The target was a bacterial DUF736 domain-containing protein, possibly just one domain of it. The binder, a nanobody (VHH), was modelled against a face of its β-strands and the adjoining loops.

Target sequence: MTKLVIGAFKPSRSGGWEGTVRTLVVNAKVRLVPNDDRAGPNAPTFRVMMGSSRIGDAWEARWGSDGGRSYFRVSLDDPFLRMPLSAALFPDEEGANAQLVWTRPSKDEGKDQKPGKSLGGKRAVEG

Starting nanobody: EVQLVESGGGLVQPGGSLTLSCAASGSLSSFDIVAWYRQAPGKKRELVAGINFLDQTVYMDSVKGRFTISRDNAKNSVYLQMNSLRAEDTAVYYCAAEIVTGKPHDYWGQGTLVTVSS

Predicted complex (target, then binder):
């Protein structure tokens, strides 16, 4: 299993979300702040802030076109990370709480590689 | 590459029930969202029901109370229980899935036909 709940958030007064991200190496208060510098259709919906530092971005997505429920794609980045950390923020139906779910990146992103465990123990060698 | 395979479609009378299944060739628990869509002839594809990793669900208004989506990670499958079927539910039903680190709704099944007719 490669998914973990790594954070809990509540609506903030500023129109975004605030909460904590908690993992083995991270324990931080984090805010998703409305992005007032939207320069195009791909601009993030929120800036992800830790204190005064921008540590990432979030984009709104929907489950469907006809009034579907919102969720948010979250990307966190930091000079100490080897690659951006990607997660999904899922508000509950009432919009009162949201959980941040991290997914371990798949090796078969853009490739046809499956883990070559001889069964579940090992991946194909790899480089 | 992940494949989604739908089953359970068929012909049923109004008021009847069907259960659709969506089996994944990869691990179903890797998806953030799995959803059923449907498309009737001459109409746009529309979301019917969805379920996410946290077991939160959404339904289009016309199916609330009649359809139930569920997930069984042990069987690597998502189900759509359809009760009180109506003629307007006639459509090809598609299973779709998304991983947030991938593209929205990256994975689609081939579809299964549901026909509701007297």
């Amino acid at each position: 299993m490669t998914k973990l709940v790594i954070g809990a958030f509540k609506p903030s007064r500023s129109g975004g979300w605030e909460g904590t991200v908690r993992t083995l190496v991270v324990n931080a208060k984090v805010r998703l702040v409305p992005n007032d510098d939207r320069a195009g259709p791909n601009a993030p919906t929120f800036r992800v802030m830790m204190g005064s530092s921008r540590i990432g971005d979030a984009w709104e997505a929907r489950w469907g076109s006809d009034g579907g429920r919102s969720y948010f794609r979250v990307s966190l980045d930091d000079p100490f990370l080897r690659m951006p950390l990607s997660a999904a923020l899922f508000p509950d139906e009432e919009g009162a709480n949201a959980q941040l779910v991290w997914t371990r990146p798949s090796k078969d992103e853009g490739k046809d590689q499956k883990p070559g465990k001889s069964l579940g123990g090992k991946r194909a060698v790899e480089g | 590459e992940v494949q989604l395979v739908e089953s359970g479609g068929g012909l049923v009378q109004p008021g009847g029930s069907l259960t659709l299944s969506c089996a994944a060739s990869g691990s179903l628990s890797s998806f953030d969202i799995v959803a059923w869509y449907r498309q009737a002839p001459g109409k746009k594809r529309e979301l019917v029901a969805g379920i996410n990793f946290l077991d939160q669900t959404v339904y289009m208004d016309s199916v609330k109370g009649r359809f139930t989506i569920s997930r069984d990670n042990a069987k690597n499958s998502v189900y759509l229980q359809m009760n009180s079927l109506r003629a307007e539910d006639t459509a090809v039903y598609y299973c779709a899935a998304e991983i947030v680190t991938g593209k929205p709704h990256d994975y689609w099944g081939q579809g299964t036909l549901v026909t509701v007719s007297s």

All structures and outcomes here were predicted by computer, and none was measured. Numbering runs sequentially along each chain, without an antibody scheme.

Initially, binder I33, N52, F53 and L54 covered a patch that included target W63, Y71, F90 and V101. Binder D32 and E98 formed salt bridges with target K3 and R73, respectively. Each variant was made from, and compared with, the best design so far.

D32->S in CDR1 with K103->Y in CDR3 was predicted to weaken binding. Serine still touched target F90 but lost the salt bridge to K3, while tyrosine, like the lysine before it, only grazed target R73. The lost charge pair was a plausible cause, though the pose also moved and neither change was isolated.

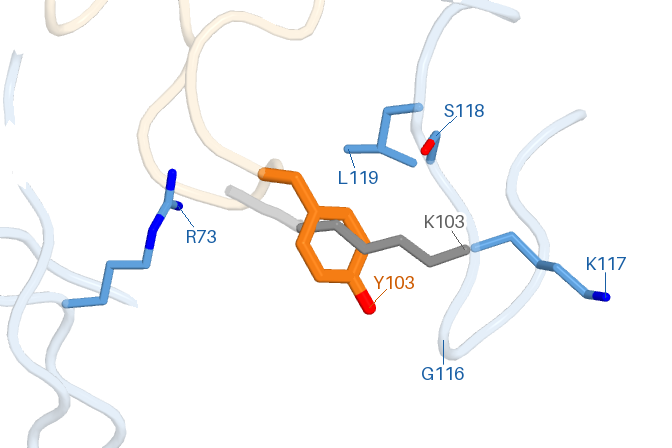
K103->Y with target R73 and G116 to L119, showing the old side chain in gray, the new in orange and target residues in blue. Here and below, any dashes link polar atoms that lie close in one sampled model; only those that persist from model to model count as bonds in the text.

Combining D32->K with L54->S in CDR2 ranked far lower, and the nanobody could not be placed reliably. Lysine would set a positive charge beside target K3, and serine would remove the leucine's packing against target F90, Q99 and V101. Either could have been responsible.

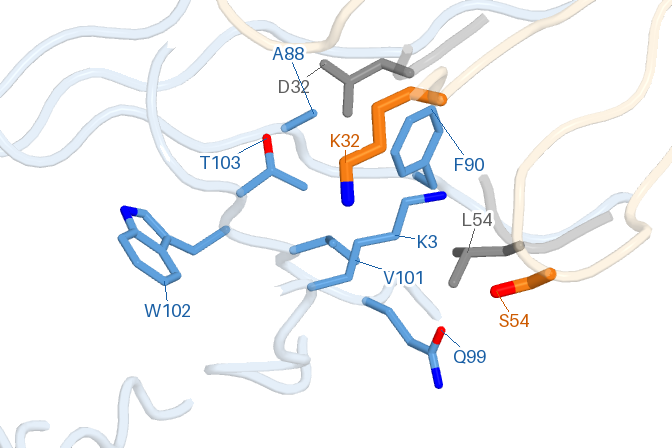
D32->K and L54->S with target K3, F90, Q99 and V101.

Q56->E in CDR2 with D106->T in CDR3 left the ranking about the same. Glutamine had hydrogen-bonded to target R69 and the P91 backbone; glutamate instead formed a salt bridge with R69 and touched target D92. Binder position 106 had no lasting contact either way. The pose shifted, and the new charge pair may simply have offset what was lost.

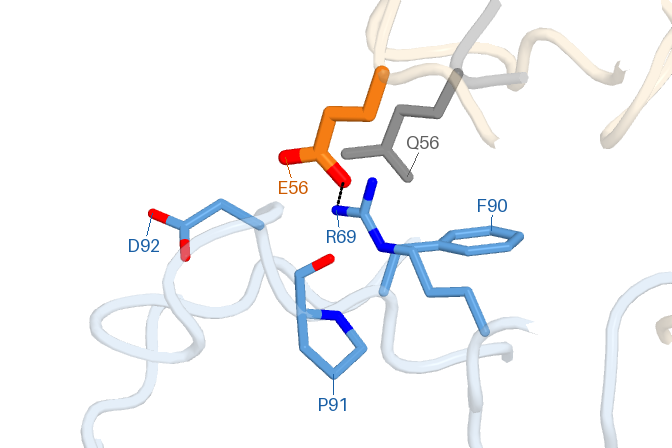
Q56->E with target R69, F90, P91 and D92.

With Q56->L, predicted binding was also essentially unchanged. Leucine exchanged the glutamine's hydrogen bonds for contact with target F90 and D92 in an adjusted pose. This position seemed to accept polar, acidic and hydrophobic side chains alike.

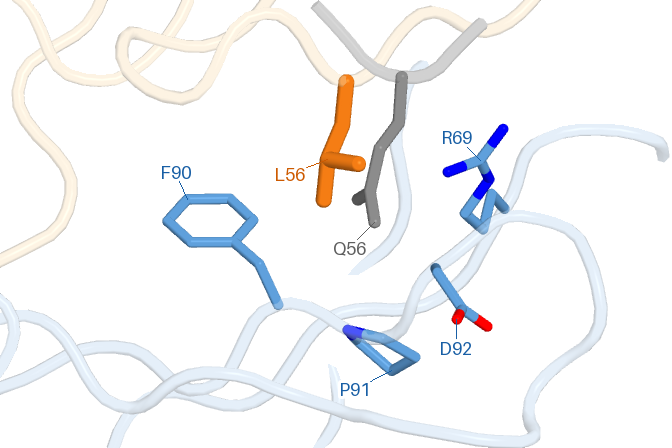
Q56->L with target R69, F90, P91 and D92.

V100->N in CDR3 was predicted to strengthen binding and was carried forward. Valine had rested against target R73 and A88, whereas asparagine only brushed R73, S86 and T103. As the pose moved, binder Q56, I99 and T101 gained contacts with target W63, T103 and P105, respectively. The benefit may therefore have come from repositioning the loops more than from asparagine's own contacts.

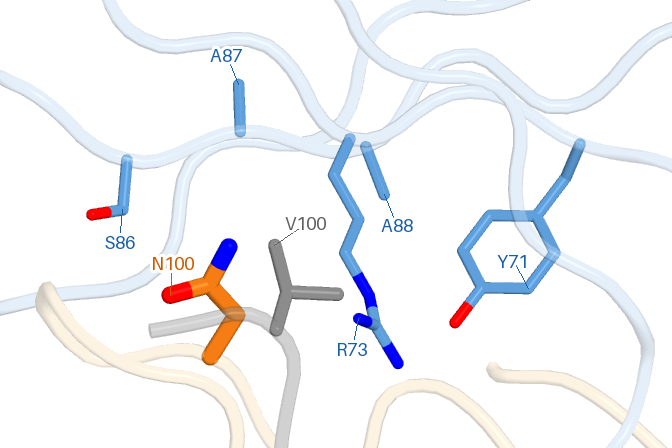
V100->N with target Y71, R73, S86, A87 and A88.

After F53->I in CDR2 and P104->G in CDR3, the modelled interface deteriorated. Isoleucine kept the phenylalanine's partners, target K3 and V101, and added F90, T103 and a backbone hydrogen bond to K3. Glycine, however, gave up most of the proline's contact with target R73, and binder D32 lost its salt bridge. The extra contacts apparently did not make up for these losses or for a possibly floppier loop.

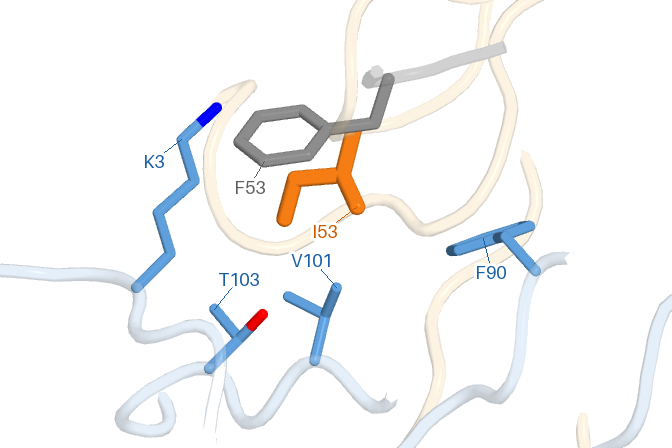
F53->I with target K3, F90, V101 and T103.

The CDR3 pair E98->L and D106->T ranked higher, and both joined N100 in the best design so far. Glutamate had made a hydrogen bond to target Y71 and a salt bridge to R73; leucine scarcely reached Y71, and binder position 106 still had no steady partner. Framework residues Y37 and L47 gained contacts with target W63. Removing a charge that was costly to bury may have helped, but the credit could not be assigned to either change.

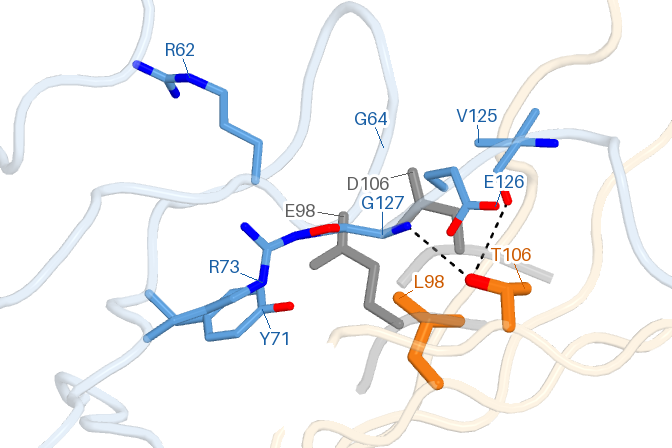
E98->L and D106->T with target R62, G64, Y71 and R73.

A variant with N52->M and F53->A in CDR2 was expected to be a much weaker binder. Methionine kept the asparagine's contacts with target W63 and F90. Alanine touched target F90 and V101 but, unlike phenylalanine, missed K3. In the altered pose, target K3 also lost its salt bridge and lay near the like charge of binder R71, which may explain part of the drop.

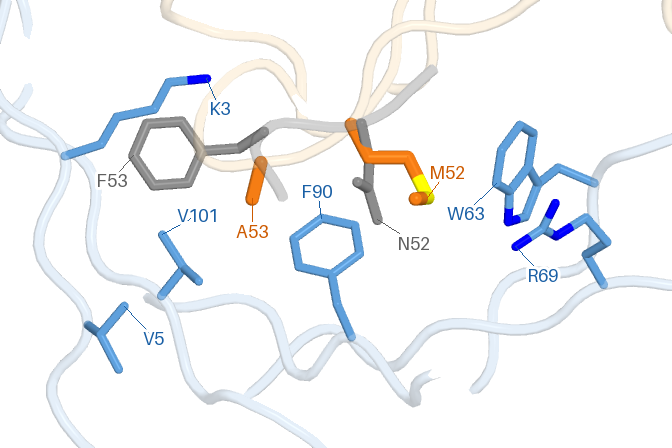
N52->M and F53->A with target K3, W63, F90 and V101.

With D32->L and G102->P, the modelled interaction got weaker. Leucine lay against target A88 and F90 instead of pairing with K3. Proline, which has no backbone NH and restricts loop shape, lost the glycine's backbone hydrogen bond to target S86. Both losses may have contributed.

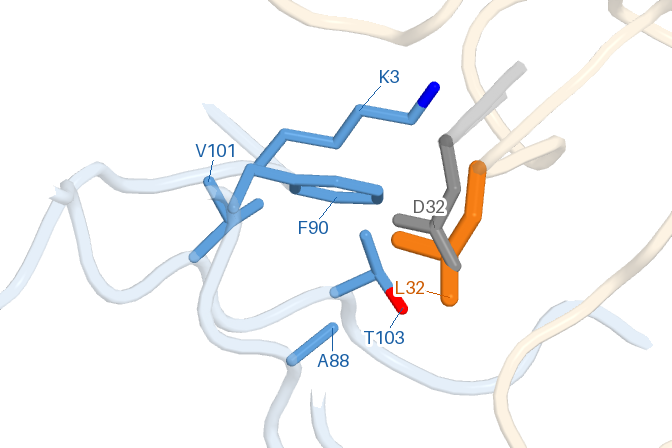
D32->L with target K3, A88, F90, V101 and T103.

D32->L alone also ranked lower, so the proline was not needed for a decline. Leucine touched target F90, but K3 lost its acidic partner and sat near binder R71. The hydrogen bond from binder G102 to target S86 disappeared here too. Hydrophobic contact appeared to be a poor substitute for charge pairing at this position.

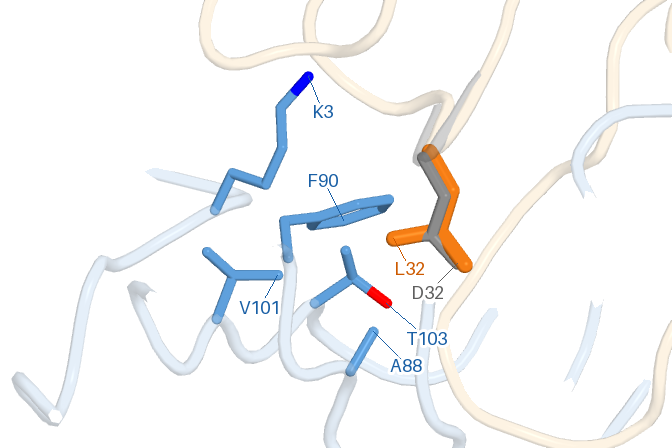
D32->L as a single change, with target K3, A88 and F90.

F31->I in CDR1 was predicted to weaken binding. Phenylalanine had only skimmed target K3, while isoleucine made a backbone hydrogen bond to it. The pose shifted, adding contacts elsewhere but breaking the bond between binder G102 and target S86. These mixed effects did not clearly explain the result.

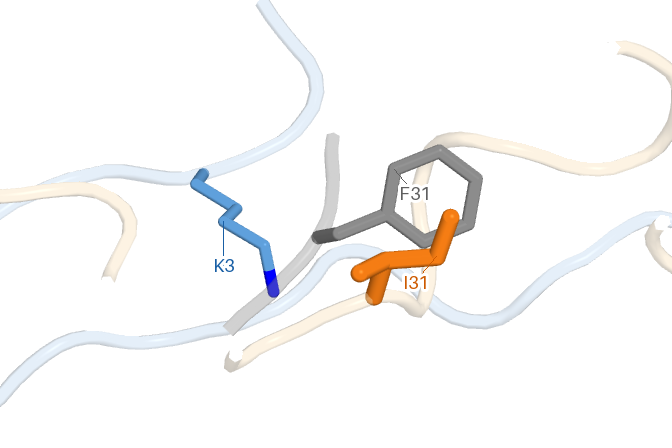
F31->I with target K3.

L54->N made the modelled interaction far weaker and left no dependable pose. Leucine had nestled against target F90, Q99 and V101. Asparagine is similar in size but polar, which suggested that this spot depended on a hydrophobic side chain. The earlier variant containing L54->S fitted that reading.

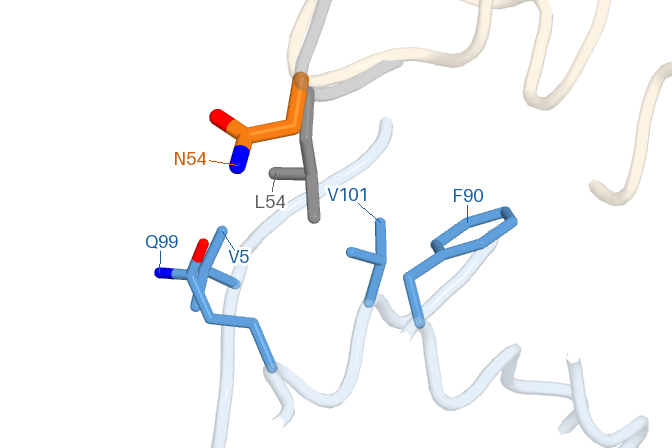
L54->N overlaid on the earlier design's pose, with target V5, F90, Q99 and V101.

Together, S29->G and I33->R in CDR1 ranked far lower, with no trustworthy placement on the target. Serine had made only glancing contact with target K3, but isoleucine had sat among the rings of target W63, Y71 and F90. A long, charged arginine in that cluster was the likelier cause, although it was not tested alone.

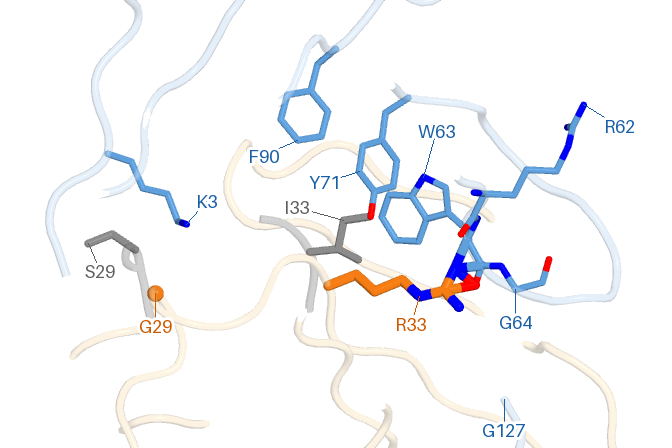
S29->G and I33->R with target K3, W63, Y71 and F90.

With L28->I in CDR1 and V58->Y in CDR2, the modelled interface improved, and both changes were kept. Binder position 28 had no stable target contact before or after. Tyrosine preserved the valine's contacts with target W63 and R69 and extended to G68. Its broad ring may have covered this loop more fully, though an indirect effect of I28 could not be excluded.

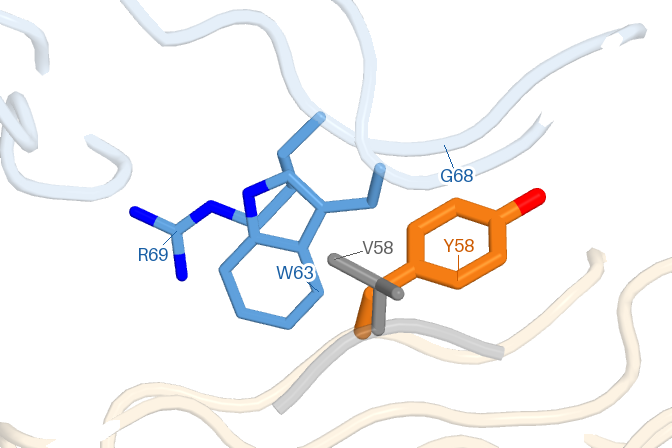
V58->Y with target W63, G68 and R69.

D32->R with N52->Y was predicted to weaken binding sharply, and no reliable pose emerged. Arginine would replace attraction to target K3 with repulsion, while tyrosine might crowd the space where asparagine had met target W63 and F90. Their effects could not be separated.

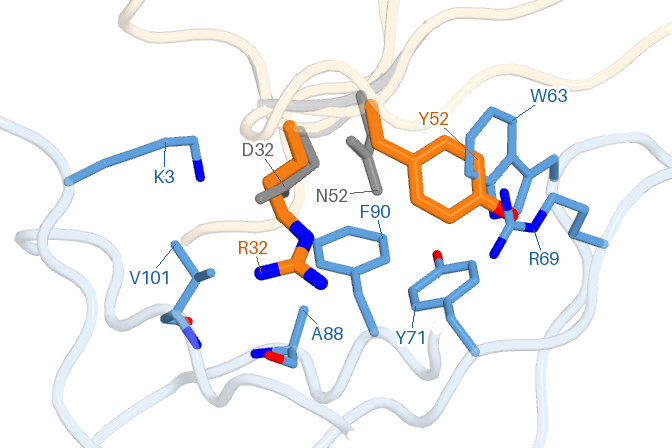
D32->R and N52->Y overlaid on the earlier design's pose, with target K3, W63, Y71 and F90.

The best design overall carried L28->I, V58->Y, E98->L, V100->N and D106->T. It ranked far higher than the starting nanobody, and its interface was predicted with confidence.

Final sequence: EVQLVESGGGLVQPGGSLTLSCAASGSISSFDIVAWYRQAPGKKRELVAGINFLDQTYYMDSVKGRFTISRDNAKNSVYLQMNSLRAEDTAVYYCAALINTGKPHTYWGQGTLVTVSS

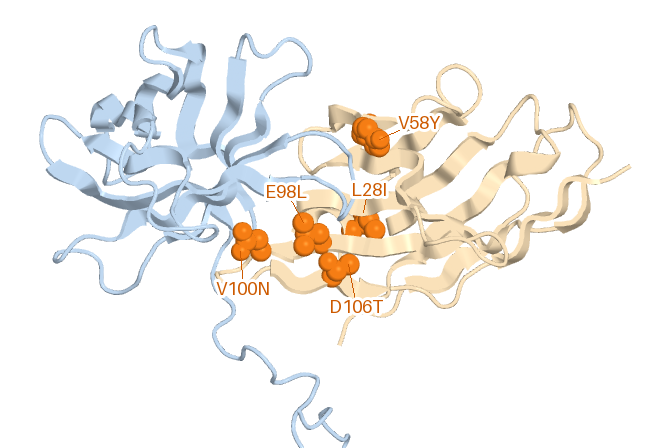
The final complex, with the target in pale blue, the binder in pale orange and side chains that differ from the start as orange spheres.

Against this target, the predictions favored a hydrophobic center with a complementary charge beside it. Binder I33 met target W63, Y71 and F90, and binder L54 met target F90, Q99 and V101, supported by the compact N52 and aromatic F53 of CDR2. Acidic binder D32 paired with target K3, and every variant that replaced it ranked lower.

Around that center, the favored design laid an aromatic Y58 against target W63, G68 and R69, and kept binder G102 and P104 against target S86 and R73. Binder position 56 was tolerant, asparagine was preferred to valine at 100, and the salt bridge from 98 was dispensable. The predictions argued most directly against a polar residue at binder position 54, loss of the acid at 32 and isoleucine at 31. Paired changes also cautioned, less certainly, against charge at 33, more bulk at 52 and less bulk at 53.